Q: The target is a bacterial DUF4258 domain-containing protein: MNPIRWSDHALGNLGEREIDRSEVDLTLQSPEAVVPGGPAREVYMRRYLDRMLEQEMLLRVVVEHAESETVVVTAYKTSQISRYLKGMRP
The starting design is a 68-residue minibinder: HGEAARKLAAFGKILLAMSNTDLAFRLLKKEMRRLAAEVKSPEEFEALKKEYMKVWLQLSDKMARQNQ
How does it sit?

A: Its helix 2 meets target Glu16, Arg17 and Glu18, while helix 3 runs from target Met52 and Leu53 to the stretch between Tyr76 and Tyr84. All structures and outcomes here are computed, with nothing measured in a lab. Each design modifies the best so far, called the template.

Q: Binder Asp22 touches target Glu16 and forms a salt bridge with Arg17. Would you expect Asp22Tyr to loosen the hold?

A: Yes, the predicted hold is far looser. The tyrosine lies against target Asn13 instead, and losing the charge pair probably explains the drop.

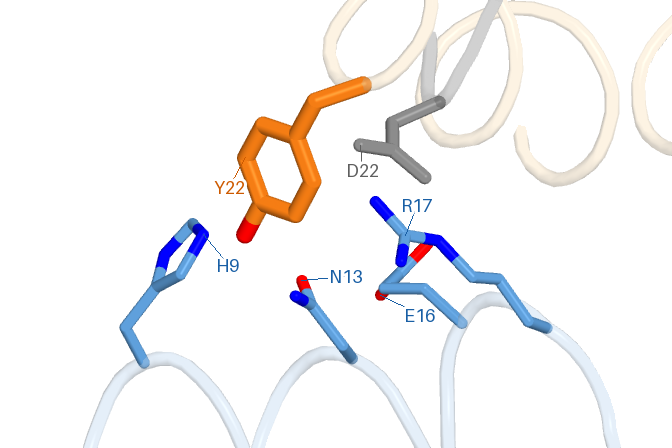
Asp22Tyr, with the old side chain gray, the new one orange, and target residues including Asn13, Glu16 and Arg17 blue. Here and below, any dashes link polar atoms that lie close in one sampled model; the discussion ignores those that don't recur across predictions.

Q: Binder Met63 touches target Arg17 and Tyr76, and binder Asn67 also touches that tyrosine. How does binding shift with Met63Arg and Asn67Asp?

A: Sharply downward, in the prediction. No reliable pose emerges, so contacts cannot explain it, though the new arginine might repel target Arg17.

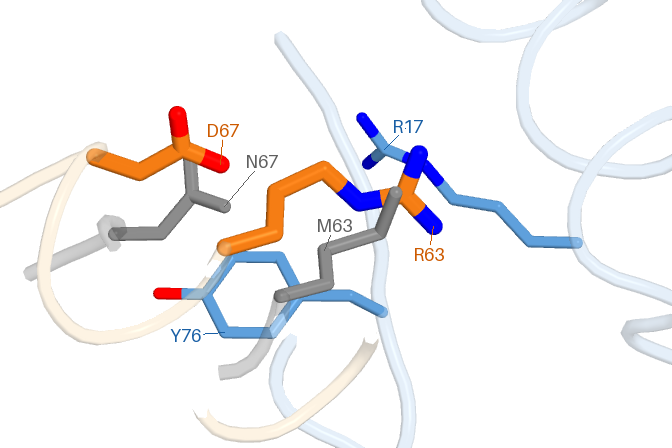
Met63Arg and Asn67Asp beside target Arg17 and Tyr76.

Q: Is the binder worse after Asp22Glu, which lengthens the acid paired with target Arg17?

A: Yes, it is predicted to bind far worse, and its placement is uncertain. Charge alone seems insufficient; aspartate's shorter reach probably matters.

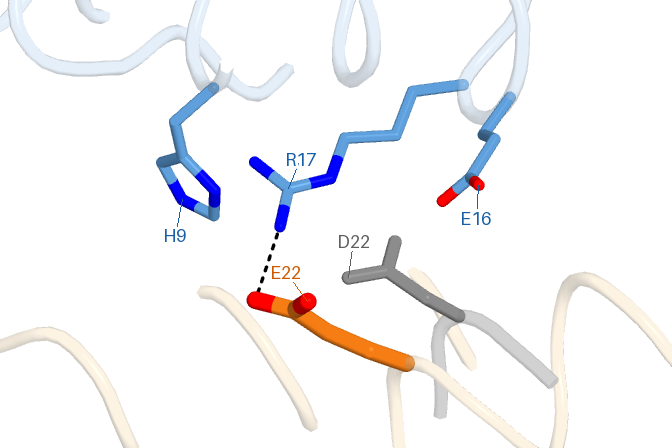
Asp22Glu near target His9, Glu16 and Arg17.

Q: Binder Leu57 rests against target Leu53, Gln55 and Met57. Is Leu57Glu worth making?

A: Probably not; binding is predicted to fall steeply. There is no dependable pose, but a charge likely sits poorly on this largely nonpolar patch.

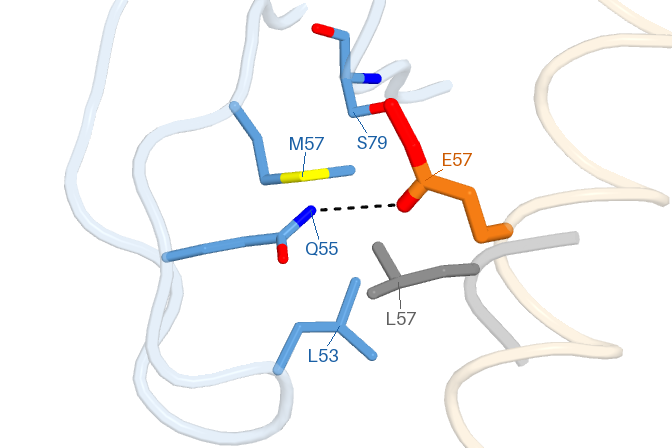
Leu57Glu among target Leu53, Gln55 and Met57.

Q: Binder Lys29 pairs with target Glu18 and hydrogen-bonds to nearby backbone. Binder Asp61 hydrogen-bonds to target Thr78 and Ser79, and binder Ala64 touches target Tyr76, Thr78 and Tyr84. Will the target be bound less tightly after Lys29Arg, Asp61Glu and Ala64Val?

A: Yes, less tightly, as modelled. Arg29 adds a salt bridge to target Glu16, but Glu61 loses the aspartate's hydrogen bonds and Val64 loses a backbone bond to target Tyr84. The losses may outweigh the gain, though no substitution is isolated.

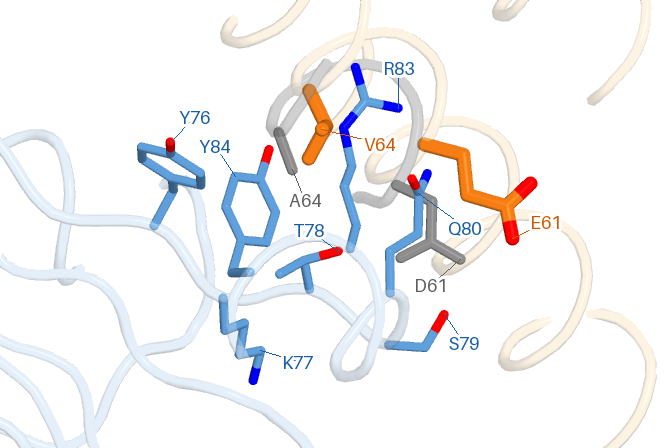
Ala64Val and Asp61Glu beside target Tyr76, Thr78, Ser79, Gln80 and Tyr84.

Q: Binder Phe25 leans on target Arg17. How is binding affected by Phe25Leu?

A: Positively, in the prediction, and this design becomes the template. Leucine keeps that contact, while binder Arg65 now reaches target Gln80 and Arg83. The smaller side chain may let the helices settle better.

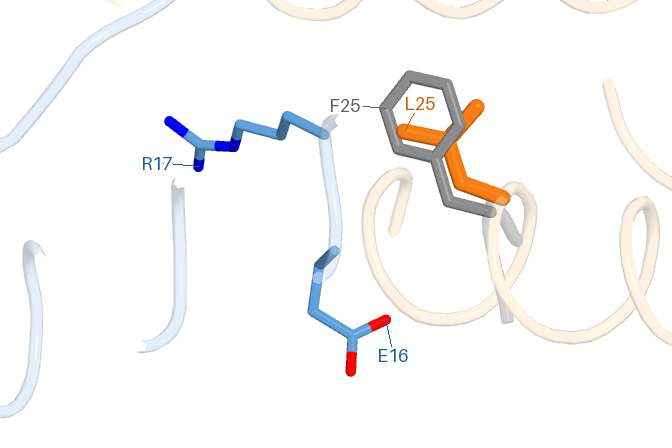
Phe25Leu beside target Glu16 and Arg17.

Q: In this template, binder Ala64 touches just target Thr78. Would you expect Ala64Val alone to loosen the hold?

A: Yes, the computed hold loosens. Valine also reaches target Tyr76 and Tyr84, so the contacts don't explain the loss. Its branched shape may crowd the site or suit the helix less well.

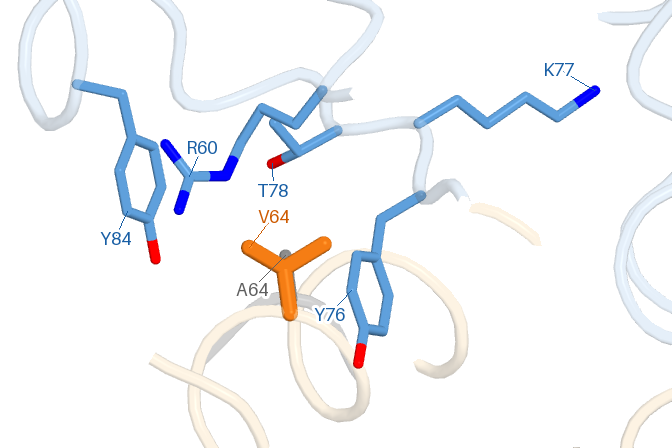
Ala64Val among target Tyr76, Thr78 and Tyr84.

Q: Binder Gln68 hydrogen-bonds to target Arg83 and Tyr84. How does binding shift, if at all, with Gln68Leu?

A: Predicted binding hardly shifts, so the template stays. The leucine moves to target Gly37, Val43 and Val62, with backbone bonds to Arg60 and Tyr76. The chain's end seems to trade one set of contacts for a comparable one.

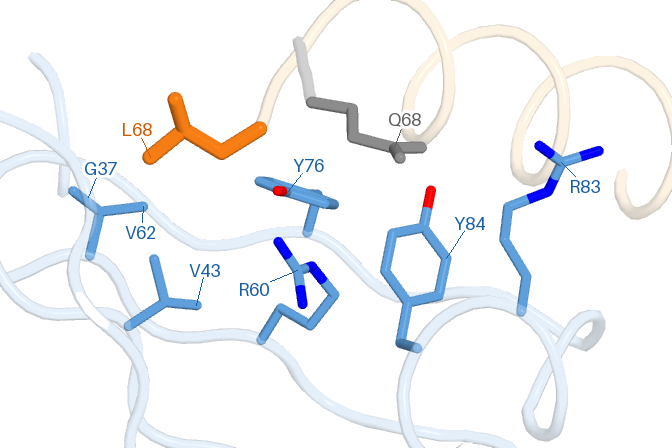
Gln68Leu with target Gly37, Val43, Val62, Arg83 and Tyr84.

Q: Binder Asp22, Lys29 and Lys49 form salt bridges with target Arg17, Glu18 and Glu54, respectively. Is a design with Asp22Gln, Lys29Asp and Lys49Arg worse than the template?

A: Yes, it is expected to bind far worse, and no trustworthy pose is found. Plausibly, Gln22 forfeits a charge pair while Asp29 repels target Glu18.

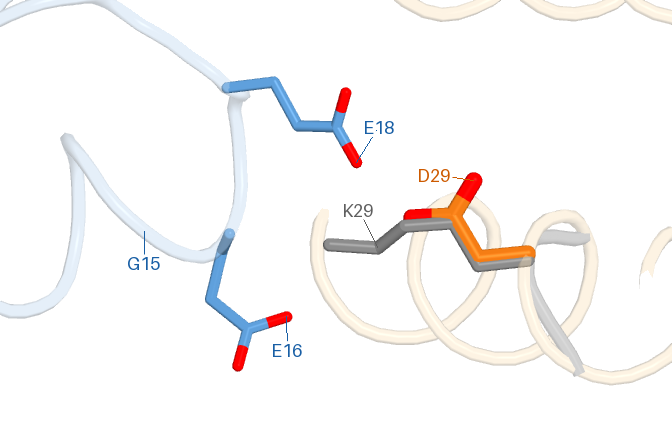
Lys29Asp, overlaid on the template's pose, near target Gly15, Glu16 and Glu18.

Q: Binder Arg65 hydrogen-bonds to target Gln80, as binder Gln68 does to target Arg83 and Tyr84. Are Arg65Pro and Gln68Glu worthwhile?

A: Probably not; binding is predicted to fall. Pro65 only grazes target Arg83 and Tyr84, and Glu68 finds no lasting partner. Besides the lost bonds, proline may disturb helix 3.

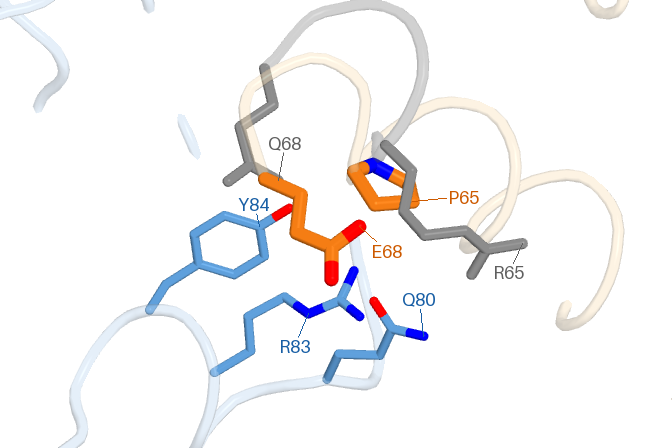
Gln68Glu and Arg65Pro near target Gln80, Arg83 and Tyr84, with the template overlaid on the new pose.

Q: Will the target be bound less tightly after Ala64Tyr, at the alanine touching target Thr78?

A: Yes, far less tightly, by prediction. Tyrosine keeps that contact, but binder Asp61 loses its hydrogen bonds to target Thr78 and the Ser79 backbone. The bulky ring probably displaces this anchor.

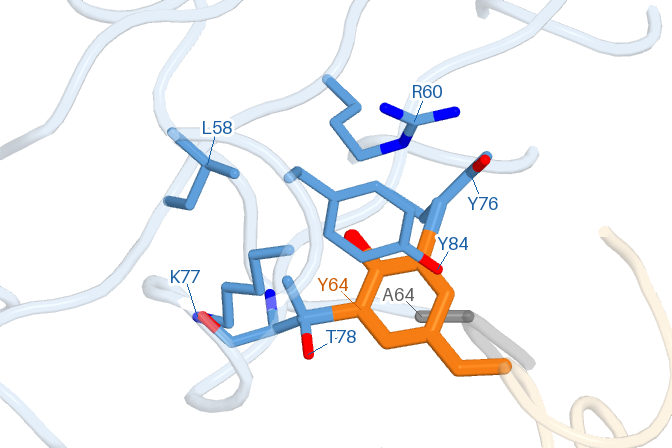
Ala64Tyr among target Tyr76, Lys77, Thr78 and Tyr84.

Q: Binder Ala64, Arg65 and Asn67 meet target Thr78, Gln80 and Tyr76, respectively. How is binding affected by Ala64Leu, Arg65Asn and Asn67His?

A: Very negatively, as modelled. Leu64 spreads onto target Tyr76 and Tyr84, Asn65 bonds to target Arg83, and His67 has no stable contact. Binder Trp56 also loses target Glu18 and Met52. Crowding at position 64 would fit, but the blame may be shared.

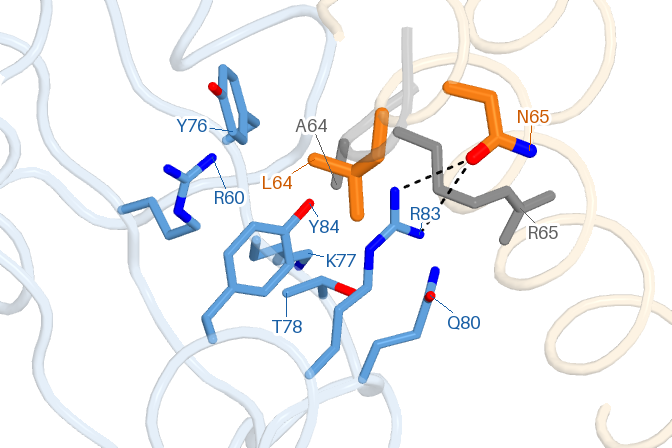
Ala64Leu and Arg65Asn near target Tyr76, Thr78, Gln80, Arg83 and Tyr84.

Q: Binder Tyr52 brushes target Glu18 and Met52, while binder Leu57 sits on target Leu53, Gln55 and Met57. Would you expect Tyr52Trp with Leu57Ile to loosen the hold?

A: No, the predicted hold tightens, and both enter the template. Trp52 rests on target Met52, Ile57 keeps target Leu53 and Gln55, and binder Asn67 gains a hydrogen bond to target Tyr76. Either substitution could be improving the nonpolar fit.

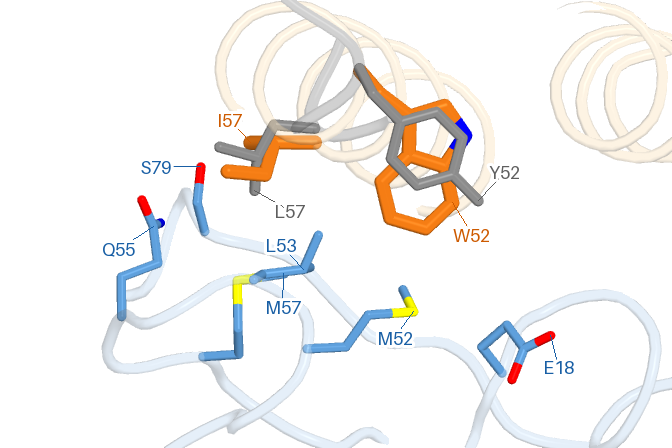
Leu57Ile and Tyr52Trp beside target Met52, Leu53, Gln55 and Met57.

Q: Binder Asp61 bonds to target Thr78 and Ser79, and binder Arg65 and Asn67 to target Gln80 and Tyr76, respectively. How does binding shift with Asp61Ser, Arg65Gln and Asn67Ala?

A: Computed binding shifts far downward. Gln65 still bonds to target Gln80, but Ser61 merely touches that residue, and Ala67 merely touches target Tyr76. The lost hydrogen bonds are a likely cause.

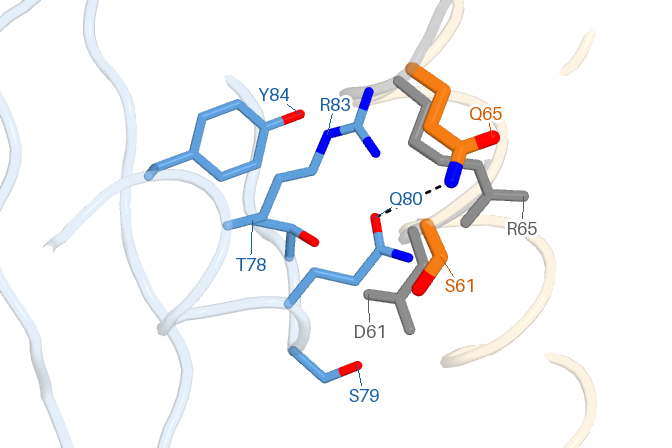
Asp61Ser and Arg65Gln near target Thr78, Ser79, Gln80 and Arg83.

Q: Binder Lys29 and Lys49 pair with target Glu18 and Glu54, and binder Asp61 holds target Thr78 and Ser79. Is the binder worse after Lys29Asp, Lys49Arg and Asp61Asn?

A: Yes, it is predicted to bind much worse. Arg49 keeps the salt bridge and Asn61 the hydrogen bonds, but Asp29 disengages. That suggests the charge reversal is responsible, without isolating it.

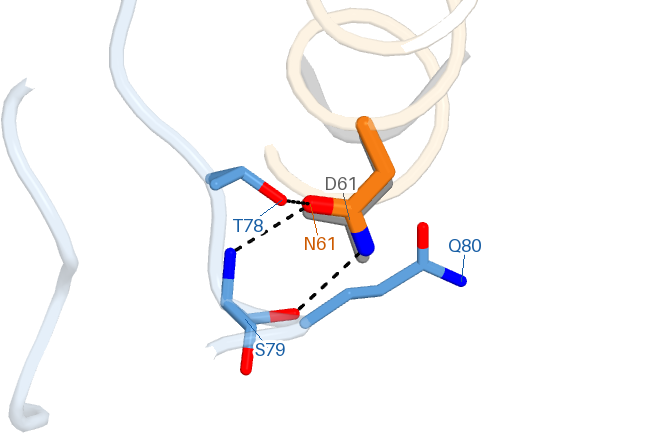
Asp61Asn beside target Thr78, Ser79 and Gln80.

Q: Binder Trp52 touches target Met52, binder Met53 touches target Leu53 and Glu54, and binder Asn67 bonds to target Tyr76. How is binding affected by Trp52Phe, Met53Arg and Asn67Met?

A: Positively, by prediction, and all three are kept. Phe52 only skims target Met52, and Met67 lies against target Tyr76. Arg53 keeps the methionine's contacts and takes over the salt bridge to target Glu54 from binder Lys49. That pairing may help, though the credit cannot be divided.

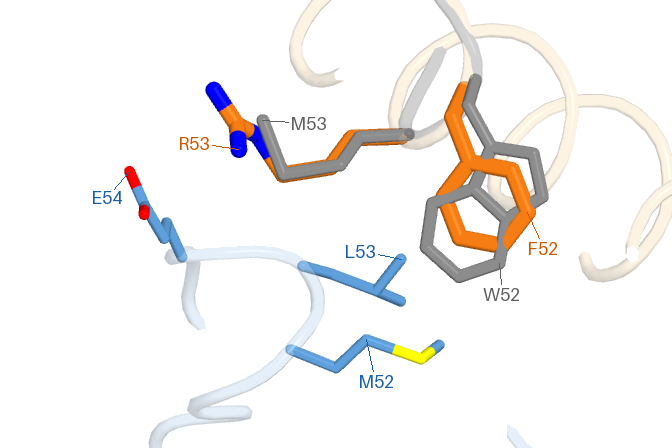
Met53Arg and Trp52Phe beside target Met52, Leu53 and Glu54.

Q: Which design is best overall?

A: The one carrying Phe25Leu, Tyr52Phe, Met53Arg, Leu57Ile and Asn67Met: HGEAARKLAAFGKILLAMSNTDLALRLLKKEMRRLAAEVKSPEEFEALKKEFRKVWIQLSDKMARQMQ
It is predicted to bind far better than the start, with a confidently modelled interface.

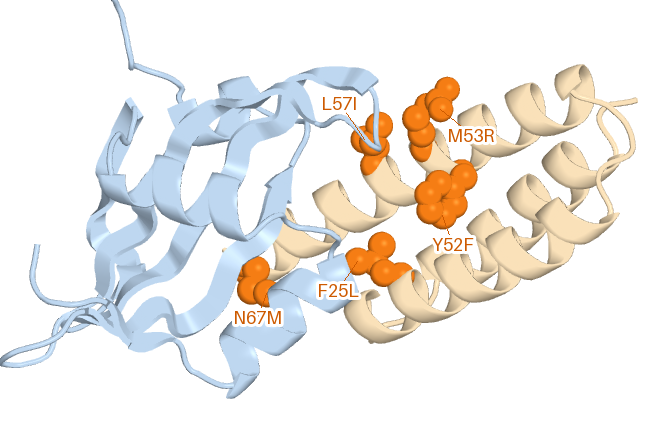
The final complex, with the target pale blue, the binder pale orange, and side chains that differ from the start as orange spheres.

Q: What does this target want from a binder?

A: On binder helix 2, the predictions favor complementary charges: Asp22, Arg26 and Lys29 facing target Arg17, Glu16 and Glu18, respectively, with leucine preferred over phenylalanine at 25.

On helix 3, they favor nonpolar Trp56 and Ile57 around target Leu53, a short hydrogen-bonding Asp61 for target Thr78 and Ser79, a small Ala64, and Arg65 reaching target Gln80. Binder Arg53 beside target Glu54 and binder Met67 on target Tyr76 are favored as a group with Phe52, while position 68 tolerates leucine.

They argue against replacing binder Asp22, even with glutamate, placing an acid at 57, or enlarging Ala64. Less certainly, since these appear only in combinations, they disfavor an acid at 29, glutamate or serine at 61, arginine at 63 and proline at 65.